# An antibody Fv against the methylaspartate mutase sigma subunit

The target is the sigma subunit of methylaspartate mutase from Bacteroidota. The site comprises a largely hydrophobic helix with an acidic end, plus a neighbouring strand and loops.

Target sequence: MKALALLTTVPSDAHNWNLIFMQLLLEENGFTVINLGPCVPYDLLASACLKHNPDVVVVSTINGHGFIEGKALITETRKVPGLADTPFFIGGKLSTDATLSHLYAVELELAGYRKAFNGGDGLPDFLQQLEQIKSRKTTLSVLPPPR

Starting Fv: VH: QVQLQQSGPGLVKPSGTLSLTCAVSGASISSFSLSSWVRQSPGRGLEWIGGIFNSRITKYSPSLKSRVTMSVDQPKNQFSLHLTSVTAADTAVYYCARPDEDPEYWGQGTLVTVSS VL: DIQLTQSPSSLSVSVGDRVTITCRASQAIYKFLAWYQQKPGKAPKLLLYAADILQSGVPSRFSGSGSGTDFTLTISSLQPEDFATYYCQHIYYHMFFGGGTKVEIK

A model of the two together, with the target as the first chain:
């Protein structure tokens, strides 16, 4: 079974092509992808996570609201029973002020993202994280399913 | 102001290769999340040909995949379309575009006629 | 591959009419749908994206609705400049267009 990625964005981001690029990248790296499209409300994201039980959630955003809305996204999602441990990544343009990007990435990780990436410079590390997700999927598929 | 300017021949012989270039001004092509080609044959609707996502990943329409190649020339800030083994069915107005986002950018269109 | 079926293929209408155009996808595409207007001899012009978000500069008489497989473009009160052909487009895997709906003067 291929690992399943759920691809989403923040509610205020209406950009399309970053989501399609990320989907193509995930597919090239061996994932099945569910792409929620632009402007995803937090409750729709939570519902999709519960319905599909993804191995990873990838938040891609380029409108500069990634820190503020990304922090709210993970805070609300972690309140949902069953979603406390699902790996979340966030990447793209986290803020309009590039000088704060490293600090915002740290704060997002402290808030519950497994990894936060700013801009295209994070792509090699992102690909490495994807390999770790696929590795865990293989291990879990050999074990008995939880009840 | 971002502008897309198309160039290339408007007449191509059957079994030849259709070649078009889209030059980008006012922005770097590396900033485009998508660089795309679309066509419209006479009396028909719009048809997506393919696109290059973030200058890295190329996808083609399944119906044209065997005959189409697209590329980016970053030094010249342009991207190109090549369609081989053309027939009269490939006669159309061809557009380059960065569509479906605000703002959108479209080239001026090039009528390419496939005729002897 | 995802097929988009537009209906109707053409309309004869008068200025001031309410116009409704539908687009049906062969599979669920969430909100990955755009609407384009095209006048003869011109490049297509984006009206709406993400199914229901108006492009900057597009008049508020245009609206979109739908998610999943069934989508609608509505023009609340047709103006003379709205006589054109309208296309839906899936903006997801392969960016397929619908067959178009020509809106003509009655």
């Amino acid at each position: 079974m291929k690992a399943l990625a759920l691809l989403t964005t923040v509610p205020s981001d209406a950009h399309n092509w970053n989501l399609i690029f990320m989907q193509l990248l995930l597919e090239e790296n061996g994932f099945t992808v569910i792409n929620l499209g632009p402007c995803v409300p937090y409750d729709l994201l939570a519902s999709a996570c519960l319905k599909h039980n993804p191995d990873v959630v990838v938040v891609s955003t380029i409108n500069g609201h990634g820190f503020i809305e990304g922090k709210a996204l993970i805070t609300e999602t972690r309140k949902v029973p069953g979603l406390a441990d699902t790996p979340f990544f966030i990447g793209g343009k986290l803020s309009t002020d590039a000088t704060l990007s490293h600090l915002y990435a740290v704060e997002l990780e402290l808030a519950g993202y497994r990894k936060a990436f700013n801009g295209g410079d994070g792509l090699p590390d992102f690909l490495q994280q994807l390999e770790q997700i696929k590795s865990r999927k293989t291990t879990l598929s050999v074990l008995p399913p939880p009840r | 102001q971002v502008q897309l300017q198309q160039s290339g021949p408007g007449l191509v012989k059957p079994s030849g290769t259709l070649s078009l270039t889209c030059a980008v001004s006012g922005a770097s092509i590396s900033s485009f999340s998508l660089s795309s080609w679309v066509r419209q044959s006479p009396g028909r609707g719009l048809e997506w040909i393919g696109g290059i996502f973030n200058s890295r990943i190329t996808k083609y329409s399944p119906s044209l995949k065997s005959r189409v190649t697209m590329s980016v020339d970053q030094p010249k800030n342009q991207f190109s379309l090549h369609l081989t083994s053309v027939t009269a069915a490939d006669t159309a107005v061809y557009y380059c575009a960065r569509p479906d986002e605000d703002p959108e950018y479209w080239g001026q269109g090039t009528l390419v006629t496939v005729s002897s | 591959d995802i097929q988009l079926t537009q209906s109707p293929s053409s309309l004869s209408v008068s200025v001031g009419d309410r116009v409704t155009i539908t687009c049906r996808a062969s599979q669920a595409i969430y909100k990955f749908l755009a609407w384009y207007q095209q006048k003869p001899g011109k490049a297509p012009k984006l009206l709406l994206y993400a199914a229901d978000i108006l492009q900057s500069g597009v008049p508020s008489r245009f609206s979109g609705s739908g998610s999943g497989t069934d989508f609608t473009l509505t023009i609340s009160s047709l103006q003379p400049e709205d006589f054109a052909t309208y296309y839906c487009q899936h903006i997801y895997y392969h960016m397929f267009f619908g067959g178009g709906t020509k809106v003509e003067i009655k």

Residues are numbered sequentially along each chain, not by an antibody scheme. All structures and binding outcomes here are computed rather than measured. Each round modifies the parent sequence, the best design so far.

## The CDR3 loops and the target helix

Round 1 makes light-chain Y92->I and Y93->Q, replacing tyrosines that rest against target Q23. Predicted affinity is lower, and the parent sequence stays. The variant cannot be placed reliably on the target, so contacts offer no explanation.

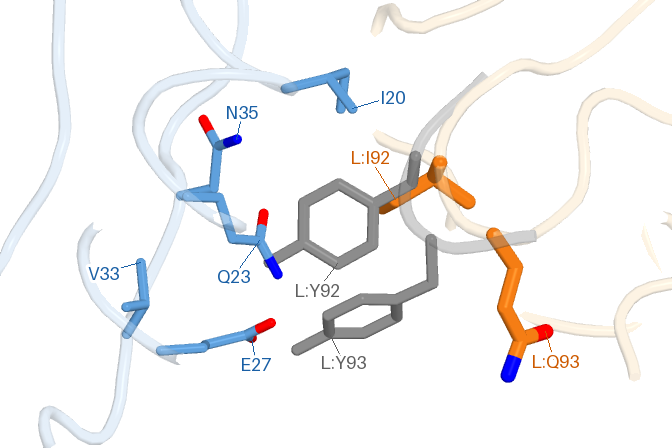
Light-chain Y92->I and Y93->Q near target I20, Q23 and E27, with old side chains gray, new ones orange and target residues blue. In every panel, a dashed line is a polar contact in that particular model; a bond that most other predictions lack is treated as absent in the text.

Round 2 combines heavy-chain L34->V and E101->D, where both old residues touch target W17. The variant far outperforms in silico and becomes the parent sequence. Heavy-chain V34 still meets target W17, while heavy-chain D101 lies against target H15. Shorter side chains may ease crowding around the tryptophan, though neither substitution is tested alone.

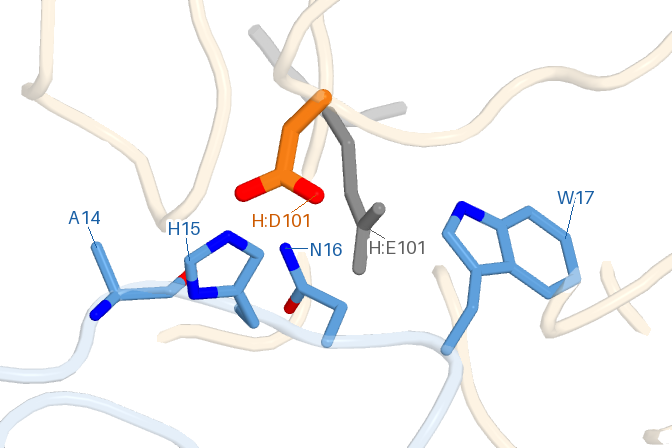
Heavy-chain E101->D beside target H15, N16 and W17.

## The heavy-chain contacts and the light-chain framework

Round 3 introduces heavy-chain F53->L and N54->K with light-chain Y49->F. The old phenylalanine spans target W17, I20, F21 and L24, the asparagine meets target F21, and the tyrosine touches target A14. Predicted affinity falls sharply, and the set is dropped. No dependable pose emerges; losing a broad aromatic contact is one possible cause.

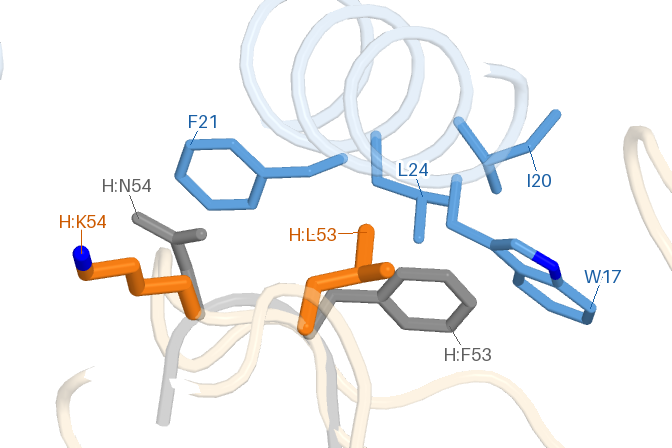
Heavy-chain F53->L and N54->K, overlaid on the earlier pose, with target W17, I20, F21 and L24.

Round 4 tries heavy-chain V34->F and light-chain Y49->M, at positions touching target W17 and A14 respectively. The pair underperforms heavily in silico and is discarded. The phenylalanine still reaches target W17, but heavy-chain P99 loses that contact, and the methionine only grazes target A14 and N16. Either crowding or the missing tyrosine ring could be responsible.

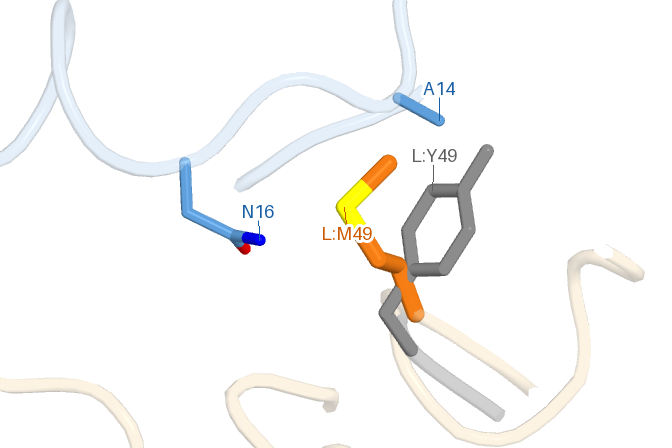
Light-chain Y49->M near target A14 and N16.

## The light-chain loops, from helix to strand

Round 5 makes light-chain F32->M, Y92->G and Y93->K. The phenylalanine covers target I20, N35, G37 and P38, whereas both tyrosines now only skim the surface. Predicted affinity is much higher, and all three enter the parent sequence. The methionine keeps target N35 and G37, the glycine makes little contact, and the lysine lies along target L24 and forms a salt bridge with target E27. Lysine plausibly suits this spot because its hydrocarbon stem can cover a leucine while its charge reaches an acid, but the gain belongs to the trio.

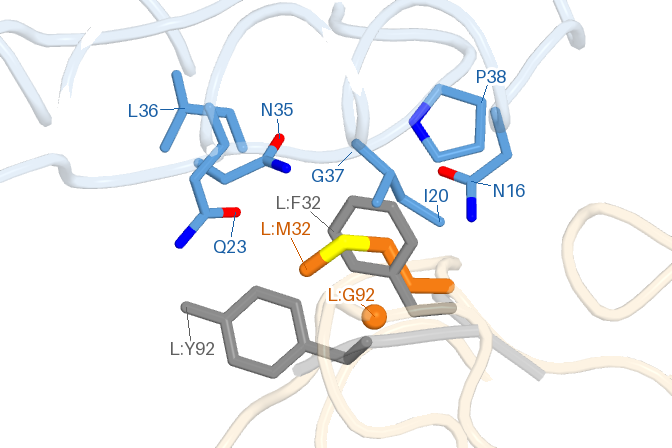
Light-chain F32->M and Y92->G near target I20, N35, G37 and P38.

Round 6 pairs heavy-chain S33->Y with light-chain K93->A. The serine brushes target W17, and the lysine holds target L24 and E27. This variant underperforms in silico and is set aside. The tyrosine reaches target W17, N18 and I62, but alanine cannot form the salt bridge, a loss that may outweigh the added packing.

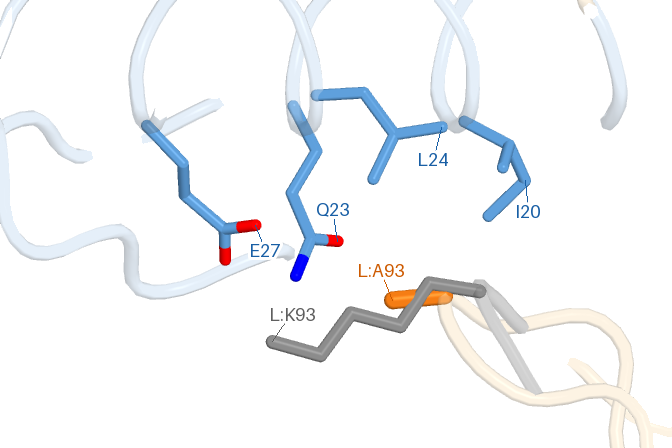
Light-chain K93->A near target L24 and E27.

In round 7, light-chain A50->G and G92->L replace an alanine against target P38 and a glycine grazing target I20. Predicted affinity is far lower, so neither is kept. The new glycine largely loses the proline, the leucine finds no firm contact, and light-chain K31 also leaves target P38. The lost methyl group or altered loop conformations may unsettle the light chain.

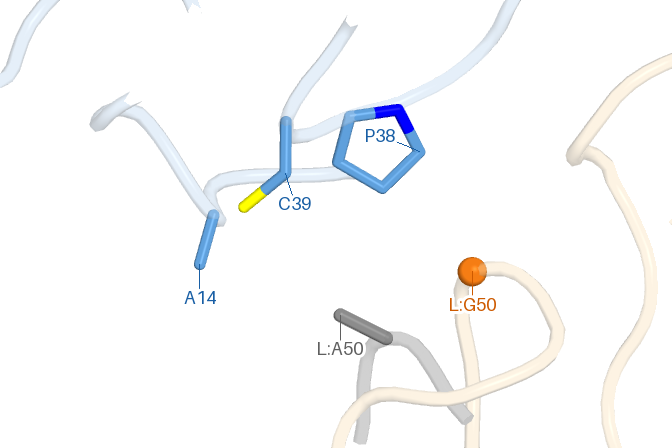
Light-chain A50->G near target A14, P38 and C39.

Round 8 tests heavy-chain V34->I and light-chain K31->R, whose original residues touch target W17 and P38 respectively. Predicted affinity is essentially unchanged, and the parent sequence stands. Both contacts persist and the arginine adds target C39; these conservative substitutions apparently do much the same job.

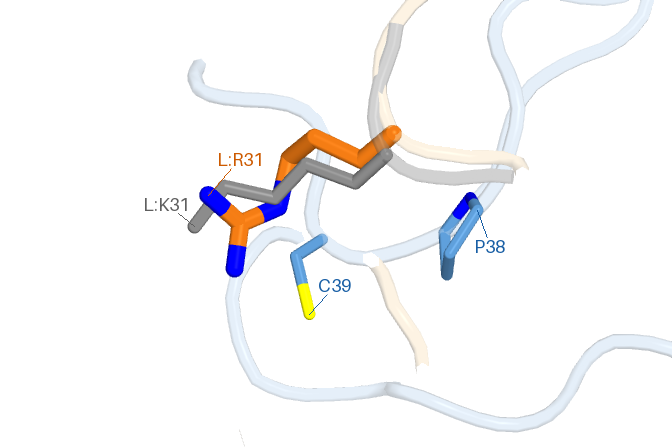
Light-chain K31->R beside target P38 and C39.

## The hydrophobic helix face and its rim

Round 9 makes heavy-chain F53->I and light-chain K93->N. The ring covers target W17, I20, F21 and L24, while the lysine meets target L24 and E27. Predicted affinity drops, and the pair is rejected. Isoleucine loses target I20 and L24, and asparagine offers target E27 a hydrogen bond in place of the salt bridge. Reduced coverage and lost charge may both matter.

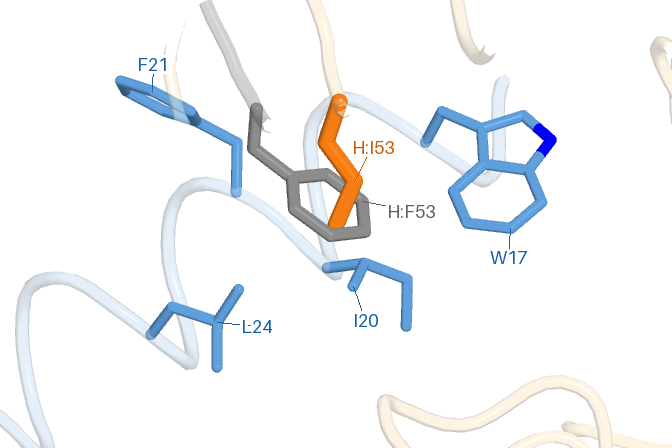
Heavy-chain F53->I with target W17, I20, F21 and L24.

Round 10 brings heavy-chain P99->L, at a contact with target W17, and light-chain Y30->F, against target L36 and L44. The variant ties in silico and is not adopted. These contacts survive and the phenylalanine adds target N35, suggesting that the tyrosine hydroxyl is dispensable.

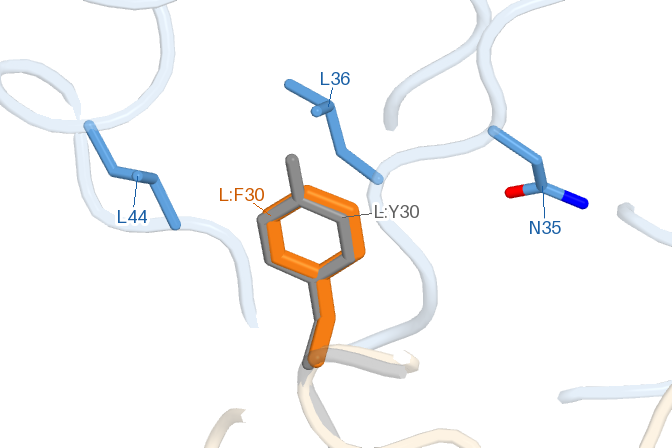
Light-chain Y30->F beside target N35, L36 and L44.

In round 11, heavy-chain S33->V and F53->W replace the serine skimming target W17 and the ring spanning the helix face. Predicted affinity holds level, leaving the parent sequence in place. Valine touches target W17 and N18; tryptophan covers target I20, F21 and L24 and hydrogen-bonds to the backbone of target W17. Another large aromatic seems able to serve here.

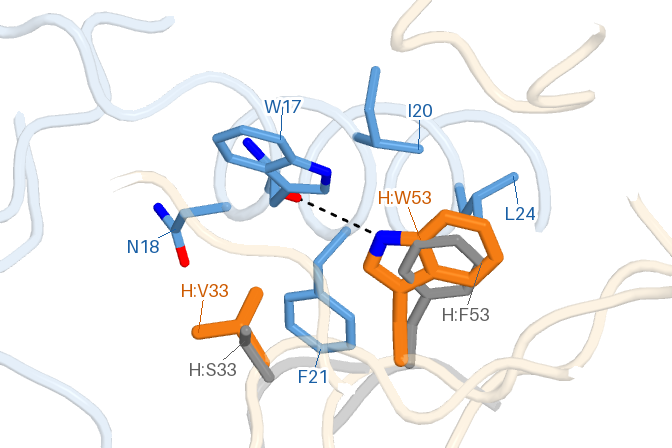
Heavy-chain F53->W and S33->V with target W17, N18, I20, F21 and L24.

Round 12 makes light-chain Y30->V and A50->N. The tyrosine rests on target L36 and L44, the alanine on target P38. The result underperforms in silico and is dropped. Asparagine gains hydrogen bonds to target N16 and the backbone of target A14, but valine falls short of target L44. The new bonds may not repay the lost packing and the cost of stripping water from an amide.

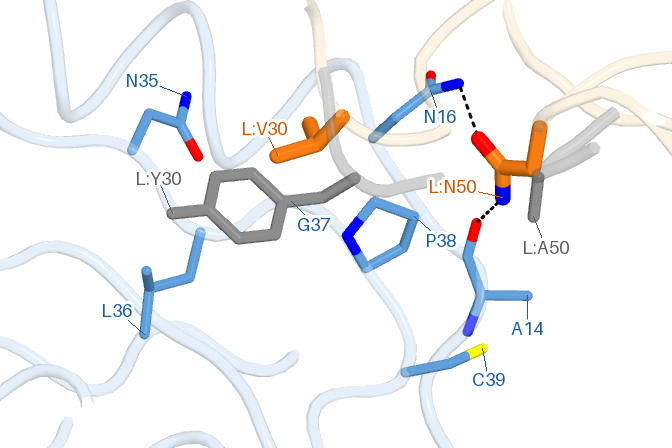
Light-chain A50->N and Y30->V near target A14, N16, L36 and P38.

Round 13 combines heavy-chain F53->R and P99->L with light-chain G92->L. The old residues respectively cover the helix face, touch target W17 and graze target I20. Predicted affinity is much lower, and nothing carries forward. Without a trustworthy pose the cause is uncertain. Since heavy-chain L99 is tolerated in round 10, suspicion falls on placing a charge against hydrophobic residues or replacing the glycine.

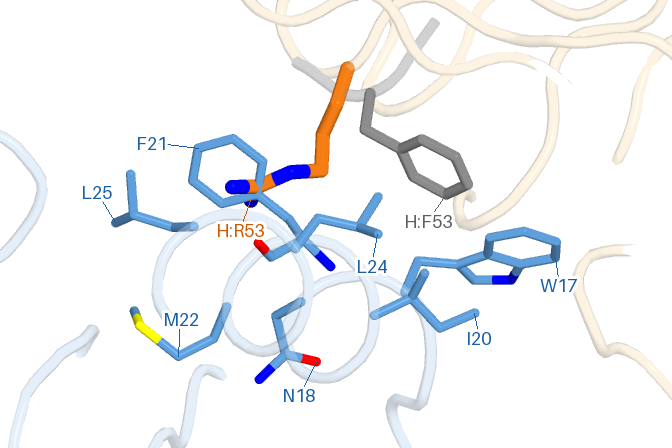
Heavy-chain F53->R, overlaid on the earlier pose, with target W17, I20, F21 and L24.

## The two ends of the helix

Round 14 introduces heavy-chain I57->F and light-chain I91->T. The first isoleucine contacts target F21, L24, L25 and E28; the second touches target N16 and W17, with a backbone hydrogen bond to the asparagine. Predicted affinity is higher, and both join the parent sequence. Phenylalanine meets the same neighbours, while threonine keeps the backbone bond and adds a side-chain hydrogen bond to target N16. Fuller packing, a better polar match or both could explain the gain.

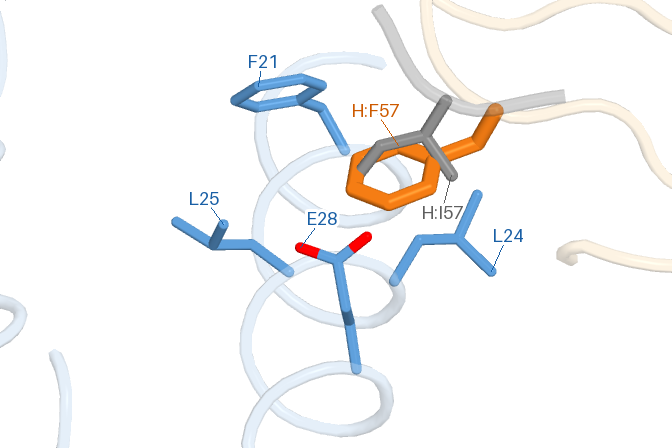
Heavy-chain I57->F with target F21, L24, L25 and E28.

Round 15 tries heavy-chain R56->I and P99->V. The arginine touches target F21 and forms a salt bridge with target E28, and the proline's backbone hydrogen-bonds to target W17. The variant performs comparably in silico and is not retained. Isoleucine keeps target F21 and valine rests against target W17, so the lost polar links may contribute little.

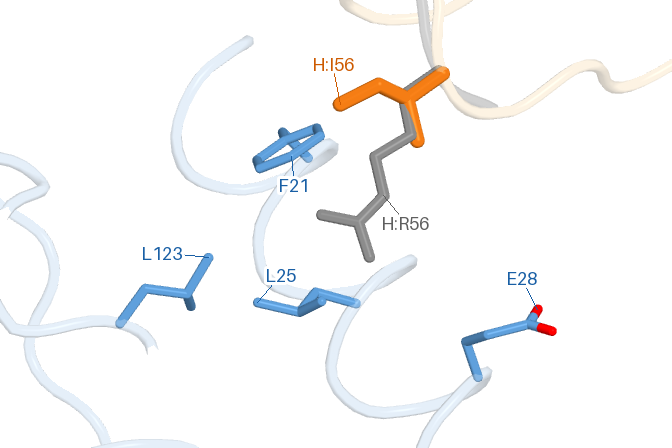
Heavy-chain R56->I near target F21, L25, E28 and L123.

Round 16 makes heavy-chain V34->L, P99->H and D100->S, replacing residues that respectively touch, hydrogen-bond to and graze target W17. Predicted affinity hardly moves, and the parent sequence remains. Leucine and histidine both contact that tryptophan, while serine has no consistent partner. Restoring leucine without evident cost hints that heavy-chain V34 alone does not explain round 2.

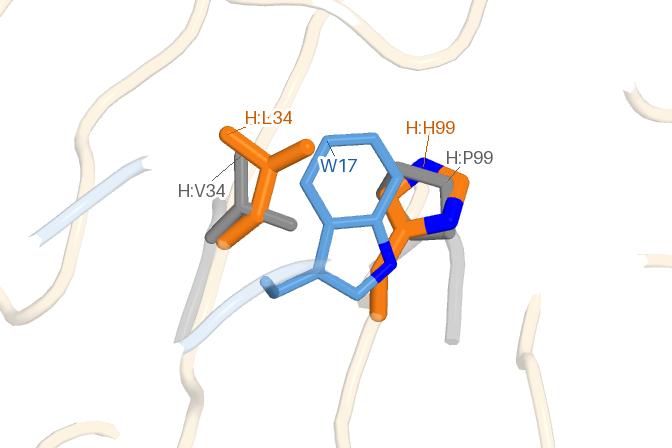
Heavy-chain P99->H and V34->L around target W17.

Round 17 joins heavy-chain R56->I, P99->H and D100->S, altering the arginine at target F21 and E28 and two neighbours of target W17. It matches the parent sequence in silico and does not replace it. Isoleucine meets target F21, histidine meets target W17 and serine scarcely engages, again suggesting permissive positions.

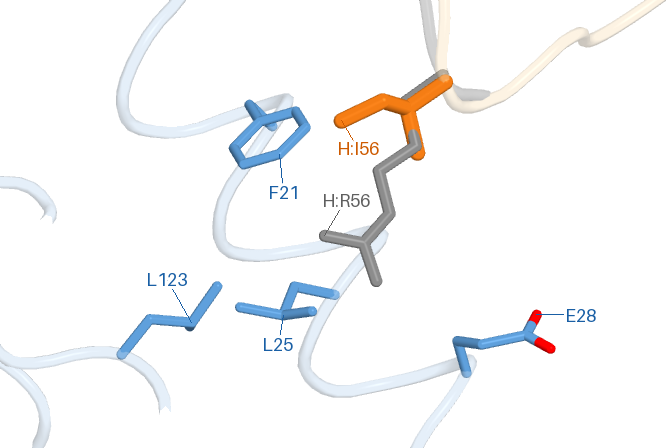
Heavy-chain R56->I beside target F21 and E28.

## What the target asks of a binder

The best design comes from round 14. It carries heavy-chain L34->V, I57->F and E101->D with light-chain F32->M, I91->T, Y92->G and Y93->K. Its interface is confidently modelled, and its predicted affinity is far above that of the start.

Final Fv: VH: QVQLQQSGPGLVKPSGTLSLTCAVSGASISSFSVSSWVRQSPGRGLEWIGGIFNSRFTKYSPSLKSRVTMSVDQPKNQFSLHLTSVTAADTAVYYCARPDDDPEYWGQGTLVTVSS VL: DIQLTQSPSSLSVSVGDRVTITCRASQAIYKMLAWYQQKPGKAPKLLLYAADILQSGVPSRFSGSGSGTDFTLTISSLQPEDFATYYCQHTGKHMFFGGGTKVEIK

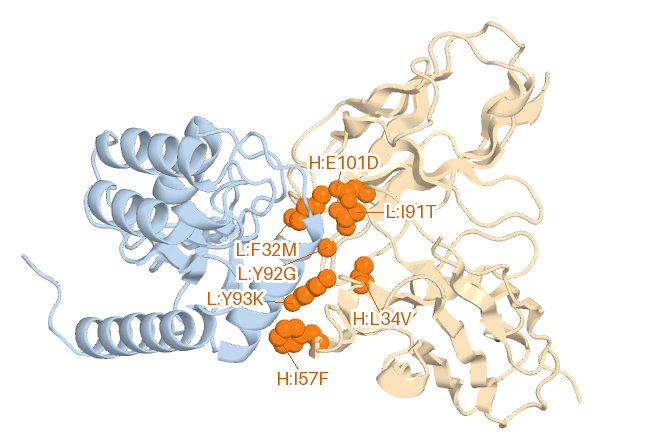
The final complex, with the target pale blue, the binder pale orange and side chains that differ from the start as orange spheres.

Because substitutions always come in groups, preferences at single positions are inferences. The predictions favor aromatics at heavy-chain 53 and 57 over the hydrophobic helix face, and an aliphatic residue at heavy-chain 34 against target W17, accompanied by heavy-chain D101. They favor polar partners at the helix ends, light-chain T91 for target N16 and light-chain K93 for target E27, with glycine between them. Along the strand and loop, they favor a ring at light-chain 30, together with light-chain M32 and A50.

Heavy-chain 56, 99 and 100 appear tolerant. The predictions argue against non-aromatic residues at heavy-chain 53, leucine at light-chain 92 and removing the charge at light-chain 93, and more tentatively against phenylalanine at heavy-chain 34 or replacing light-chain Y49. Extra contacts alone do not guarantee higher predicted affinity.